Mutational analysis of a minibinder against a Bacillales cold-shock protein

Target, a cold-shock protein from Bacillales (possibly a single domain of it): MFIMSVLETRKKERADTGTSKSMEELLFSKSEPTVLVLEKMLEDTIQLKVAGQKWIDRTWIPKEARNFFNTNGTFLYRLSSIHYKGKVLSESLAFADVSLLQEKMIEKLETGNIPIDKLVQQIETRRNILYQGYQPSGNILALFDGFSLKSSIFPTVKYQILQNLKCIFYICEIFHADNLYNLLYKCPYIKG

Starting minibinder, 63 residues: MKYDFSGYTDEEKVEVLRALYRDVQRLSREGDWDLARFYANAFAAVAKQEFPGGEWKKYDYDD

Predicted structure:
Amino acid sequence: MFIMSVLETRKKERADTGTSKSMEELLFSKSEPTVLVLEKMLEDTIQLKVAGQKWIDRTWIPKEARNFFNTNGTFLYRLSSIHYKGKVLSESLAFADVSLLQEKMIEKLETGNIPIDKLVQQIETRRNILYQGYQPSGNILALFDGFSLKSSIFPTVKYQILQNLKCIFYICEIFHADNLYNLLYKCPYIKG
Amino acid sequence: MKYDFSGYTDEEKVEVLRALYRDVQRLSREGDWDLARFYANAFAAVAKQEFPGGEWKKYDYDD
Repeated sequence: MFIMSVLETRKKERADTGTSKSMEELLFSKSEPTVLVLEKMLEDTIQLKVAGQKWIDRTWIPKEARNFFNTNGTFLYRLSSIHYKGKVLSESLAFADVSLLQEKMIEKLETGNIPIDKLVQQIETRRNILYQGYQPSGNILALFDGFSLKSSIFPTVKYQILQNLKCIFYICEIFHADNLYNLLYKCPYIKG
Repeated sequence: MKYDFSGYTDEEKVEVLRALYRDVQRLSREGDWDLARFYANAFAAVAKQEFPGGEWKKYDYDD
């Protein structure tokens, strides 16, 4: 009874905002990256913060991510987050096989001011979802310990970006669910 | 929304967390995201209530 009452309340909240979709449906079921989905809904820009970016060799890459890369070239690691109105919405860990990127893409990546998913719009790529769902923070920590793990469980997407069937990026994105829920359903700035 | 764990061992509490996590994963595969999120919140609440030092992280939750 209590669970059904909470679910009925949340369905009403979404109906009052003019959408029937859950937060996860809006973010997980689309082939579009989170930044693009959210900017379209907000009719506004999302702010990127790069907490760290570093040239690495293949052996530095955690085994889970390393297994997707085919070269022994040079790699880039990036830890970043996206924000809106001072609230963190998600954090991403990315590994890039820089040996497969054109010089101009490497230069843009090095500036640290463009989300990877926007950067790759300039080339023909394929986004391949490896996981989407919830992960306990212990599982996320086993991949990488630099995320802000203030909750015990997170909505999580893991994906690769392929060019010519080769993995150029591996990305793990964790979502700050309460901030996203408040933004999507309780914030007066949302058109939609 | 507090759960009563009087008389539970830590191992029994972890089995509750494992069951909640399995439900989250099943409901996610079925696309029932409202219920999946509700059970994920239940996981978080139990973890915070019964393992305030983060001790639940020592255990394996994968199948």

The site combined a target helix bearing Phe2, Ile3, Val6, Leu7, Arg10 and Arg14 with a strand surface formed by Tyr134, Pro136 and Ile153. Helix 2 of the starting binder spanned both, placing Phe38 on the helix and Trp33, Ala40 and Phe43 on the strands. Binder helix 1 added Tyr21 and Val24, and the C-terminal loop added Trp56 and Asp62. All structures and binding effects described here, however plausible, were computed rather than measured. Mutations refer to the binder, and each mutant was compared with the current lead, initially the starting design.

1. S28H+L35F+D62H was disfavored by the calculation. In the current lead, Ser28 on helix 1 grazed target Tyr134, Leu35 on helix 2 grazed target Ile3 and Leu7, and loop residue Asp62 hydrogen-bonded to target Asn139. The mutant could not be placed reliably, so crowding by the larger rings and loss of the hydrogen bond remained only possible causes.

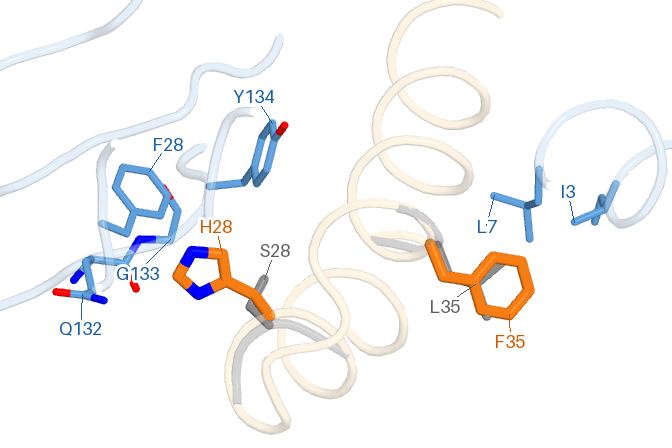
L35F and S28H laid onto the earlier pose near target Ile3, Leu7 and Tyr134, with old side chains gray, new ones orange and target residues blue. Throughout, dashed lines are the polar contacts of just the one model drawn; only those that persist from model to model count as bonds in the text.

2. Y39F+W56Y was expected to be a weaker binder. Tyr39 on helix 2 had rested against target Ile3, whereas Phe39 made no lasting contact. In the loop, Trp56 had covered target Pro136, Ser137 and Ser152, but the smaller Tyr56 retained only Ser152. The binder also shifted, and its Asp62 lost the hydrogen bond to target Asn139. Either mutation could have contributed.

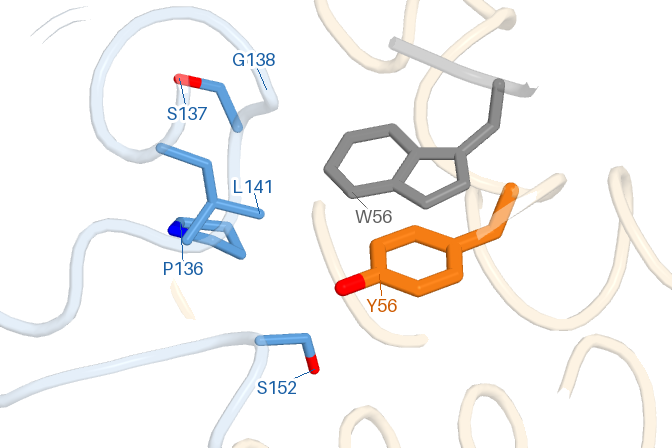
W56Y beside target Pro136, Ser137 and Ser152.

3. Y21L+L35V was favored by the calculation and became the current lead. Leu21 on helix 1 lay against target Pro136, as tyrosine had. Val35 on helix 2 packed against target Leu7, which leucine had only brushed. The shorter, branched side chain may have fitted this hydrophobic helix face better, although the two mutations were not tested separately.

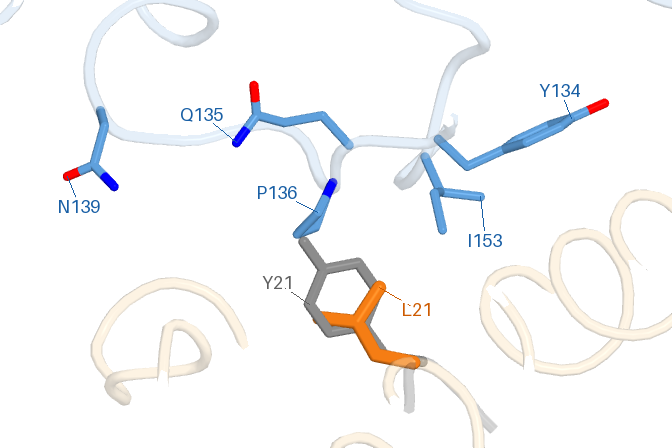
Y21L beside target Tyr134, Gln135 and Pro136.

4. The calculation strongly disfavored L21V+D34A+R37M. On helix 2, Asp34 had formed a salt bridge with target Arg14, a backbone hydrogen bond with Arg10 and a contact with Leu7. Binder Arg37 had lain on target Tyr134, and Leu21 on target Pro136. No dependable pose emerged. Methionine removed a positive charge near target Arg10, but any relief was perhaps outweighed by losing the salt bridge or altering the packing.

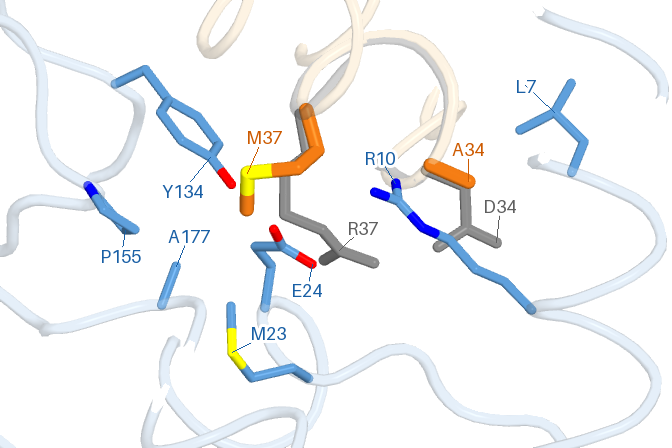
R37M and D34A laid onto the earlier pose near target Leu7, Arg10 and Tyr134.

5. L21Y+D23E was expected to bind more weakly. The restored Tyr21 kept the contact with target Pro136 and added a hydrogen bond to Gln135, while position 23 on binder helix 1 had no stable target contact as either acid. These contacts did not explain the decline, and an added hydrogen bond was evidently no guarantee of improvement.

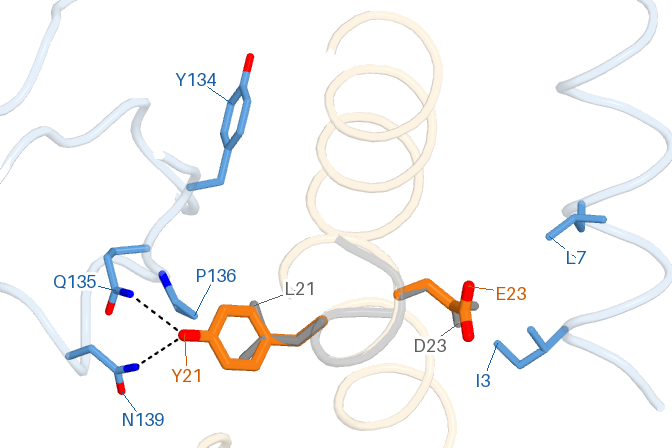
L21Y and D23E, with the old binder laid onto the new pose, near target Ile3, Leu7, Gln135 and Pro136.

6. L21V+A44K was expected to be a much weaker binder. Ala44 on helix 2 had sat at the edge of target Ser152 and Ile153. The mutant adopted a different pose, with binder position 21 moving from target Pro136 to Phe2 and Ile3, and Lys44 lying near the like charge of target Lys11. A long, charged residue at 44, shorter reach at 21, or both may have undermined the original arrangement.

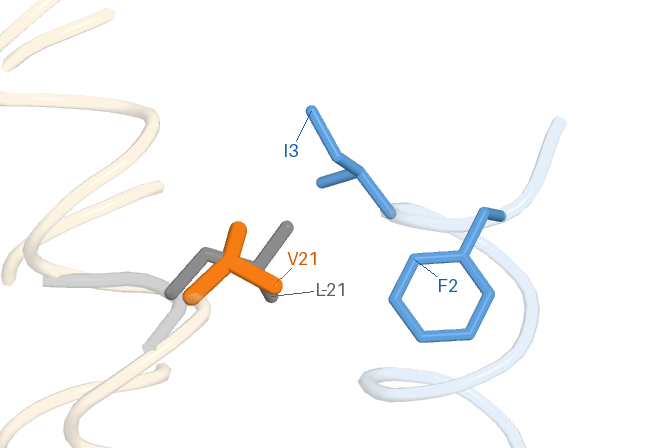
L21V, with the old binder laid onto the new pose, near target Phe2 and Ile3.

7. M1A+L21F was strongly disfavored. The binder's first residue had no persistent target contact before or after, and Phe21 still met target Pro136. However, the pose shifted, separating binder Phe38, Phe43 and Trp56 from target Ile3, Pro136 and Ser137, respectively. Accommodating the rigid phenyl ring may have cost packing elsewhere.

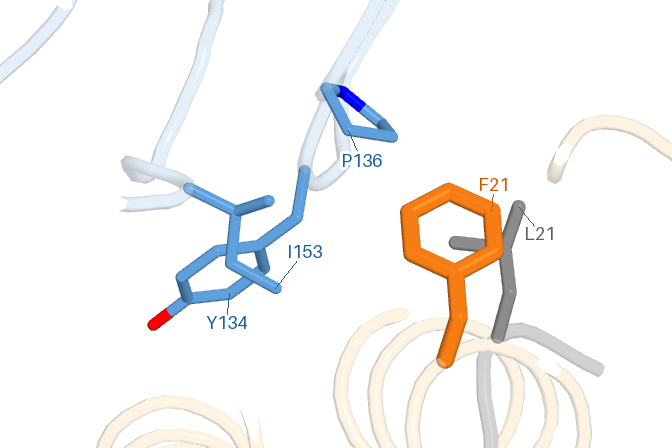
L21F beside target Tyr134, Pro136 and Ile153.

8. For R37S+A47S, much weaker binding was predicted. Both positions lay on helix 2, where Arg37 had leaned on target Tyr134 and Ala47 had made slight contact with target Ser152. The mutant's placement was uncertain. Serine lacks the long aliphatic stem of arginine, whose packing may have mattered more than its repulsion from target Arg10.

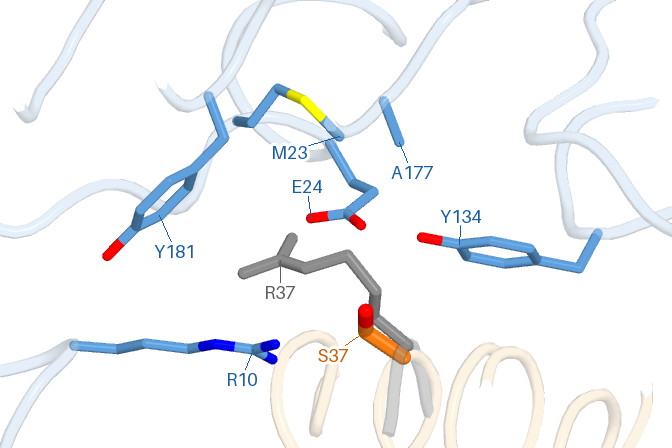
R37S laid onto the earlier pose near target Arg10, Met23, Glu24 and Tyr134.

9. F38H+A40T+F43A was heavily disfavored by the calculation. These helix 2 residues had made central nonpolar contacts: Phe38 with target Phe2, Ile3 and Val6; Ala40 with target Tyr134 and Ile153; and Phe43 with target Pro136, Ser152 and Ile153. No reliable complex was obtained. A more polar ring at 38, added bulk at 40 and removal of the ring at 43 could each have disrupted this core.

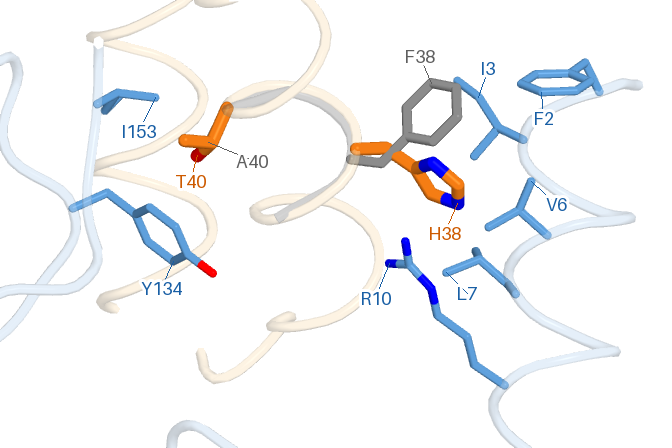
F38H and A40T laid onto the earlier pose near target Phe2, Ile3, Val6, Tyr134 and Ile153.

10. A45R+W56Y was expected to bind far more weakly. Ala45 on helix 2 had no consistent target contact, whereas Trp56 had covered target Pro136, Ser137 and Ser152. The mutant gave no well-defined pose. The smaller loop ring may have lost packing, or the bulky arginine may have disturbed the binder itself, but the contacts could not distinguish these explanations.

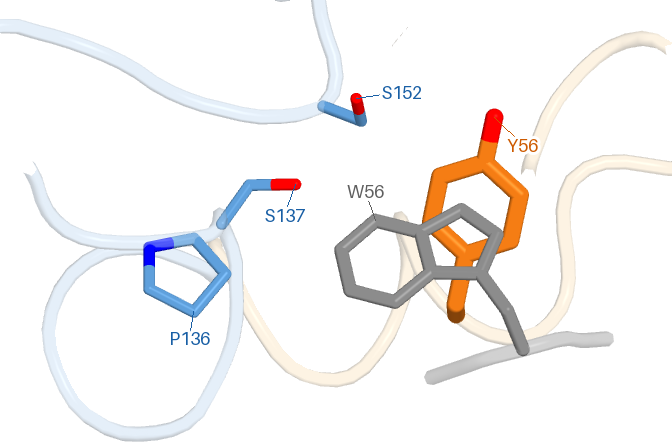
W56Y laid onto the earlier pose near target Pro136, Ser137 and Ser152.

11. The calculation strongly disfavored V24I+V35T. Val24 on helix 1 had packed against target Tyr134, but the larger Ile24 only skimmed Tyr134 and Ile153. Polar Thr35 left target Leu7 to contact and hydrogen-bond with Arg10. In the shifted pose, binder Arg37, Phe38 and Tyr39 gained contacts with target Tyr181, Arg10 and Leu7, respectively, while Phe38 lost target Ile3 and Phe43 lost target Pro136. The new interactions apparently did not compensate for the original hydrophobic fit.

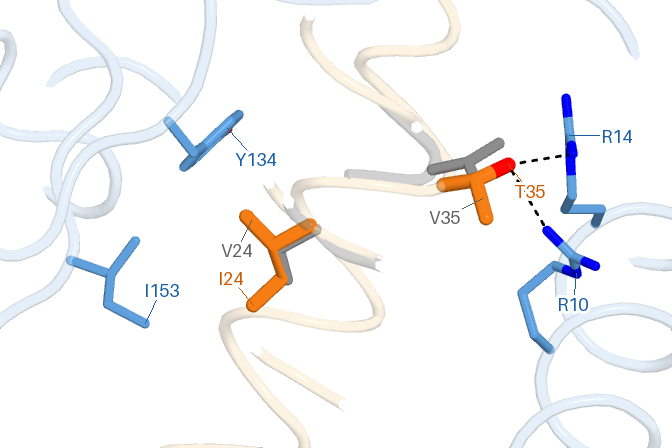
V35T and V24I, with the old binder laid onto the new pose, near target Arg10, Arg14, Tyr134 and Ile153.

12. L21Y+W56Y+D60N was expected to be a stronger binder and became the current lead. Tyr21 retained target Pro136 and hydrogen-bonded to Gln135 and the backbone of Tyr134, which a leucine side chain cannot do. In the loop, Tyr56 kept only target Ser152, and Asn60 lightly touched target Asn139, where aspartate had made no steady contact. Binder Lys57 gained packing and a backbone hydrogen bond with target Leu149, while Trp33 lost target Gly133. Both L21Y and W56Y had appeared in disfavored mutants, so the gain probably depended on D60N or on the combination.

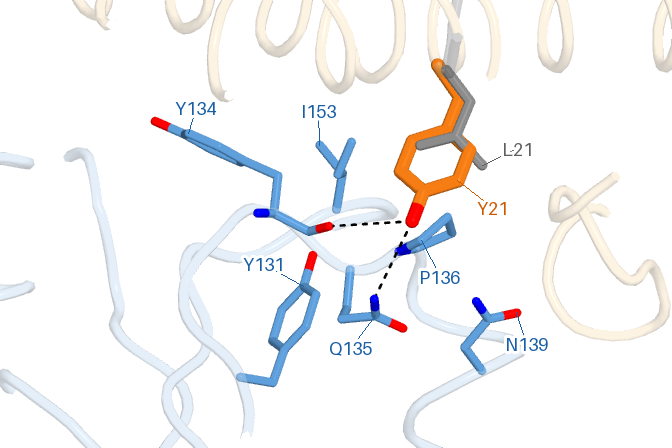
L21Y beside target Tyr134, Gln135, Pro136 and Asn139.

13. E11D+Y21F+A44S was strongly disfavored by the calculation. The binder took a different pose, with Phe21 on target Phe2 and Ile3 instead of the strand. Ser44 lost alanine's light contacts with target Ser151, Ser152 and Ile153, and position 11 on binder helix 1 remained without a stable partner. Loss of the tyrosine hydroxyl was a plausible cause, although it was not isolated.

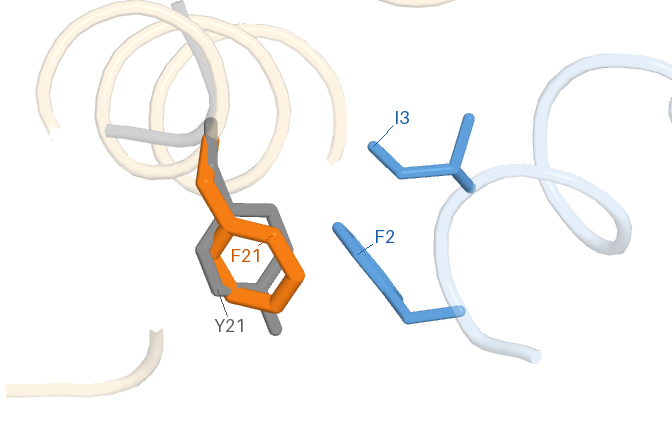
Y21F, with the old binder laid onto the new pose, near target Phe2 and Ile3.

14. The calculation favored V35I+N41D, which was carried forward as the current lead. On helix 2, Asn41 had lacked a stable partner, whereas Asp41 formed a salt bridge with target Arg10. Val35 had packed against target Ile3 and Leu7, but Ile35 only brushed Ile3. Binder Trp33 regained target Gly133, and Lys57 lost its packing with target Leu149. Because contact at 35 diminished, the new charge pair offered the likelier explanation, though neither mutation was tested alone.

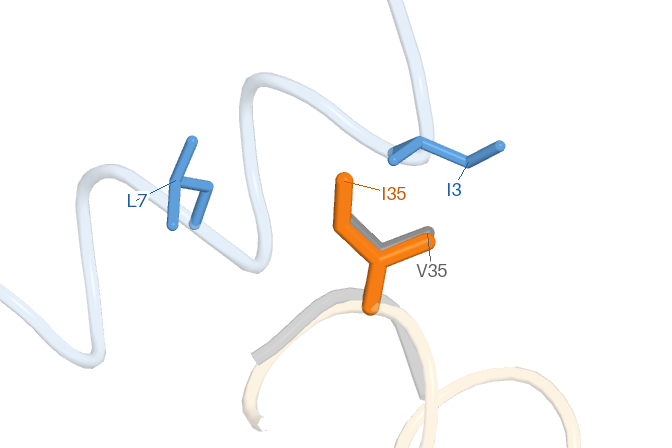
V35I beside target Ile3 and Leu7.

15. R37N+A40G was expected to be a far weaker binder. In the current lead, Arg37 lay against target Arg10, Met23 and Tyr181 and formed a salt bridge with Asp178, while Ala40 fitted against target Tyr134 and Ile153. The mutant could not be positioned with confidence. Asparagine lacks arginine's reach and charge, and glycine removes a methyl group and tends to destabilize helices, so both may have contributed.

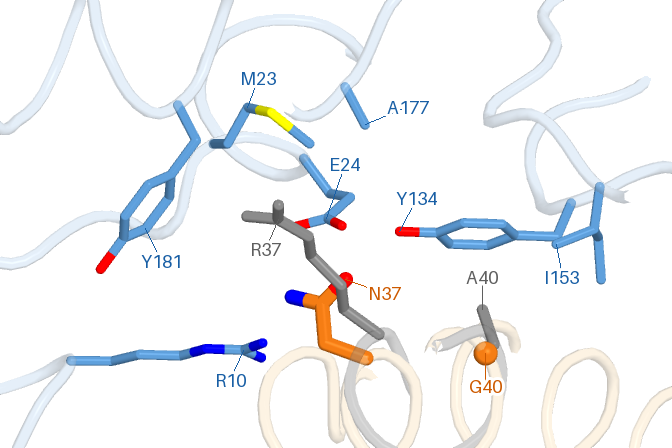
R37N and A40G laid onto the earlier pose near target Arg10, Met23, Tyr134, Ile153 and Tyr181.

16. Y21T+K57I was strongly disfavored. Tyr21 had hydrogen-bonded to target Gln135 and rested on Pro136, while loop residue Lys57 had only grazed target Ser137, Gly138 and Leu149. No trustworthy pose resulted. Threonine was probably too short to replace tyrosine, in keeping with the poor outcomes of both Val21 mutants, although a hydrophobic residue at 57 may also have altered the loop.

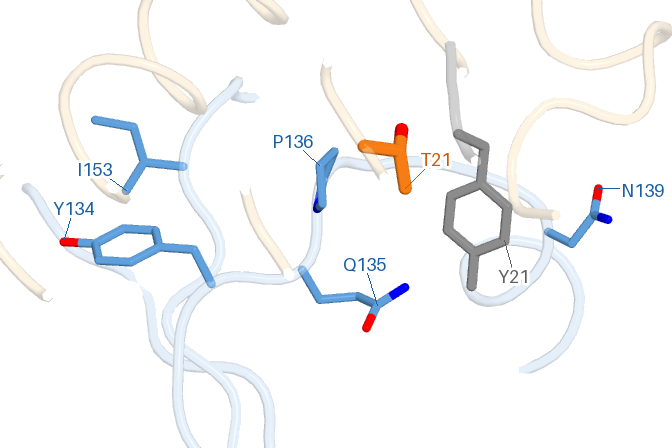
Y21T beside target Tyr134, Gln135 and Pro136.

The best design overall was mutant 14, which differed from the start by L35I+N41D+W56Y+D60N. It was expected to be a much stronger binder than the starting design, and its interface was predicted with confidence.

Final sequence: MKYDFSGYTDEEKVEVLRALYRDVQRLSREGDWDIARFYADAFAAVAKQEFPGGEYKKYNYDD

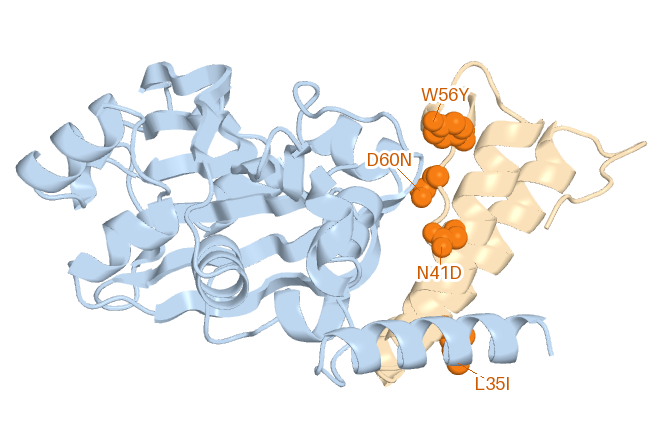
The whole final complex, with the target pale blue, the binder pale orange and side chains that differ from the start shown as orange spheres.

Taken together, the predictions favored a binder whose helix 2 bridged the target's two nonpolar surfaces. Aromatic Phe38 covered target Phe2, Ile3 and Val6; Trp33 covered target Glu24, Phe28, Gly133 and Tyr134; and Phe43 and the small Ala40 met target Ile153. Complementary charges flanked this core, with binder Asp34, Asp41 and Arg37 paired to target Arg14, Arg10 and Asp178, respectively. On helix 1, the favored designs placed Val24 on target Tyr134 and leucine or tyrosine at 21 on target Pro136, with tyrosine also reaching Gln135. They kept position 35 aliphatic, and accepted tyrosine at 56 only in the company of Tyr21 and Asn60.

The predictions disfavored mutants with valine, threonine or phenylalanine at 21, a shorter or neutral residue at 37, loss of the acid at 34, polar residues at 35 or 44, or replacements in the core at 38, 40 and 43. Because every mutant carried several changes, these positional preferences remained inferences from combinations.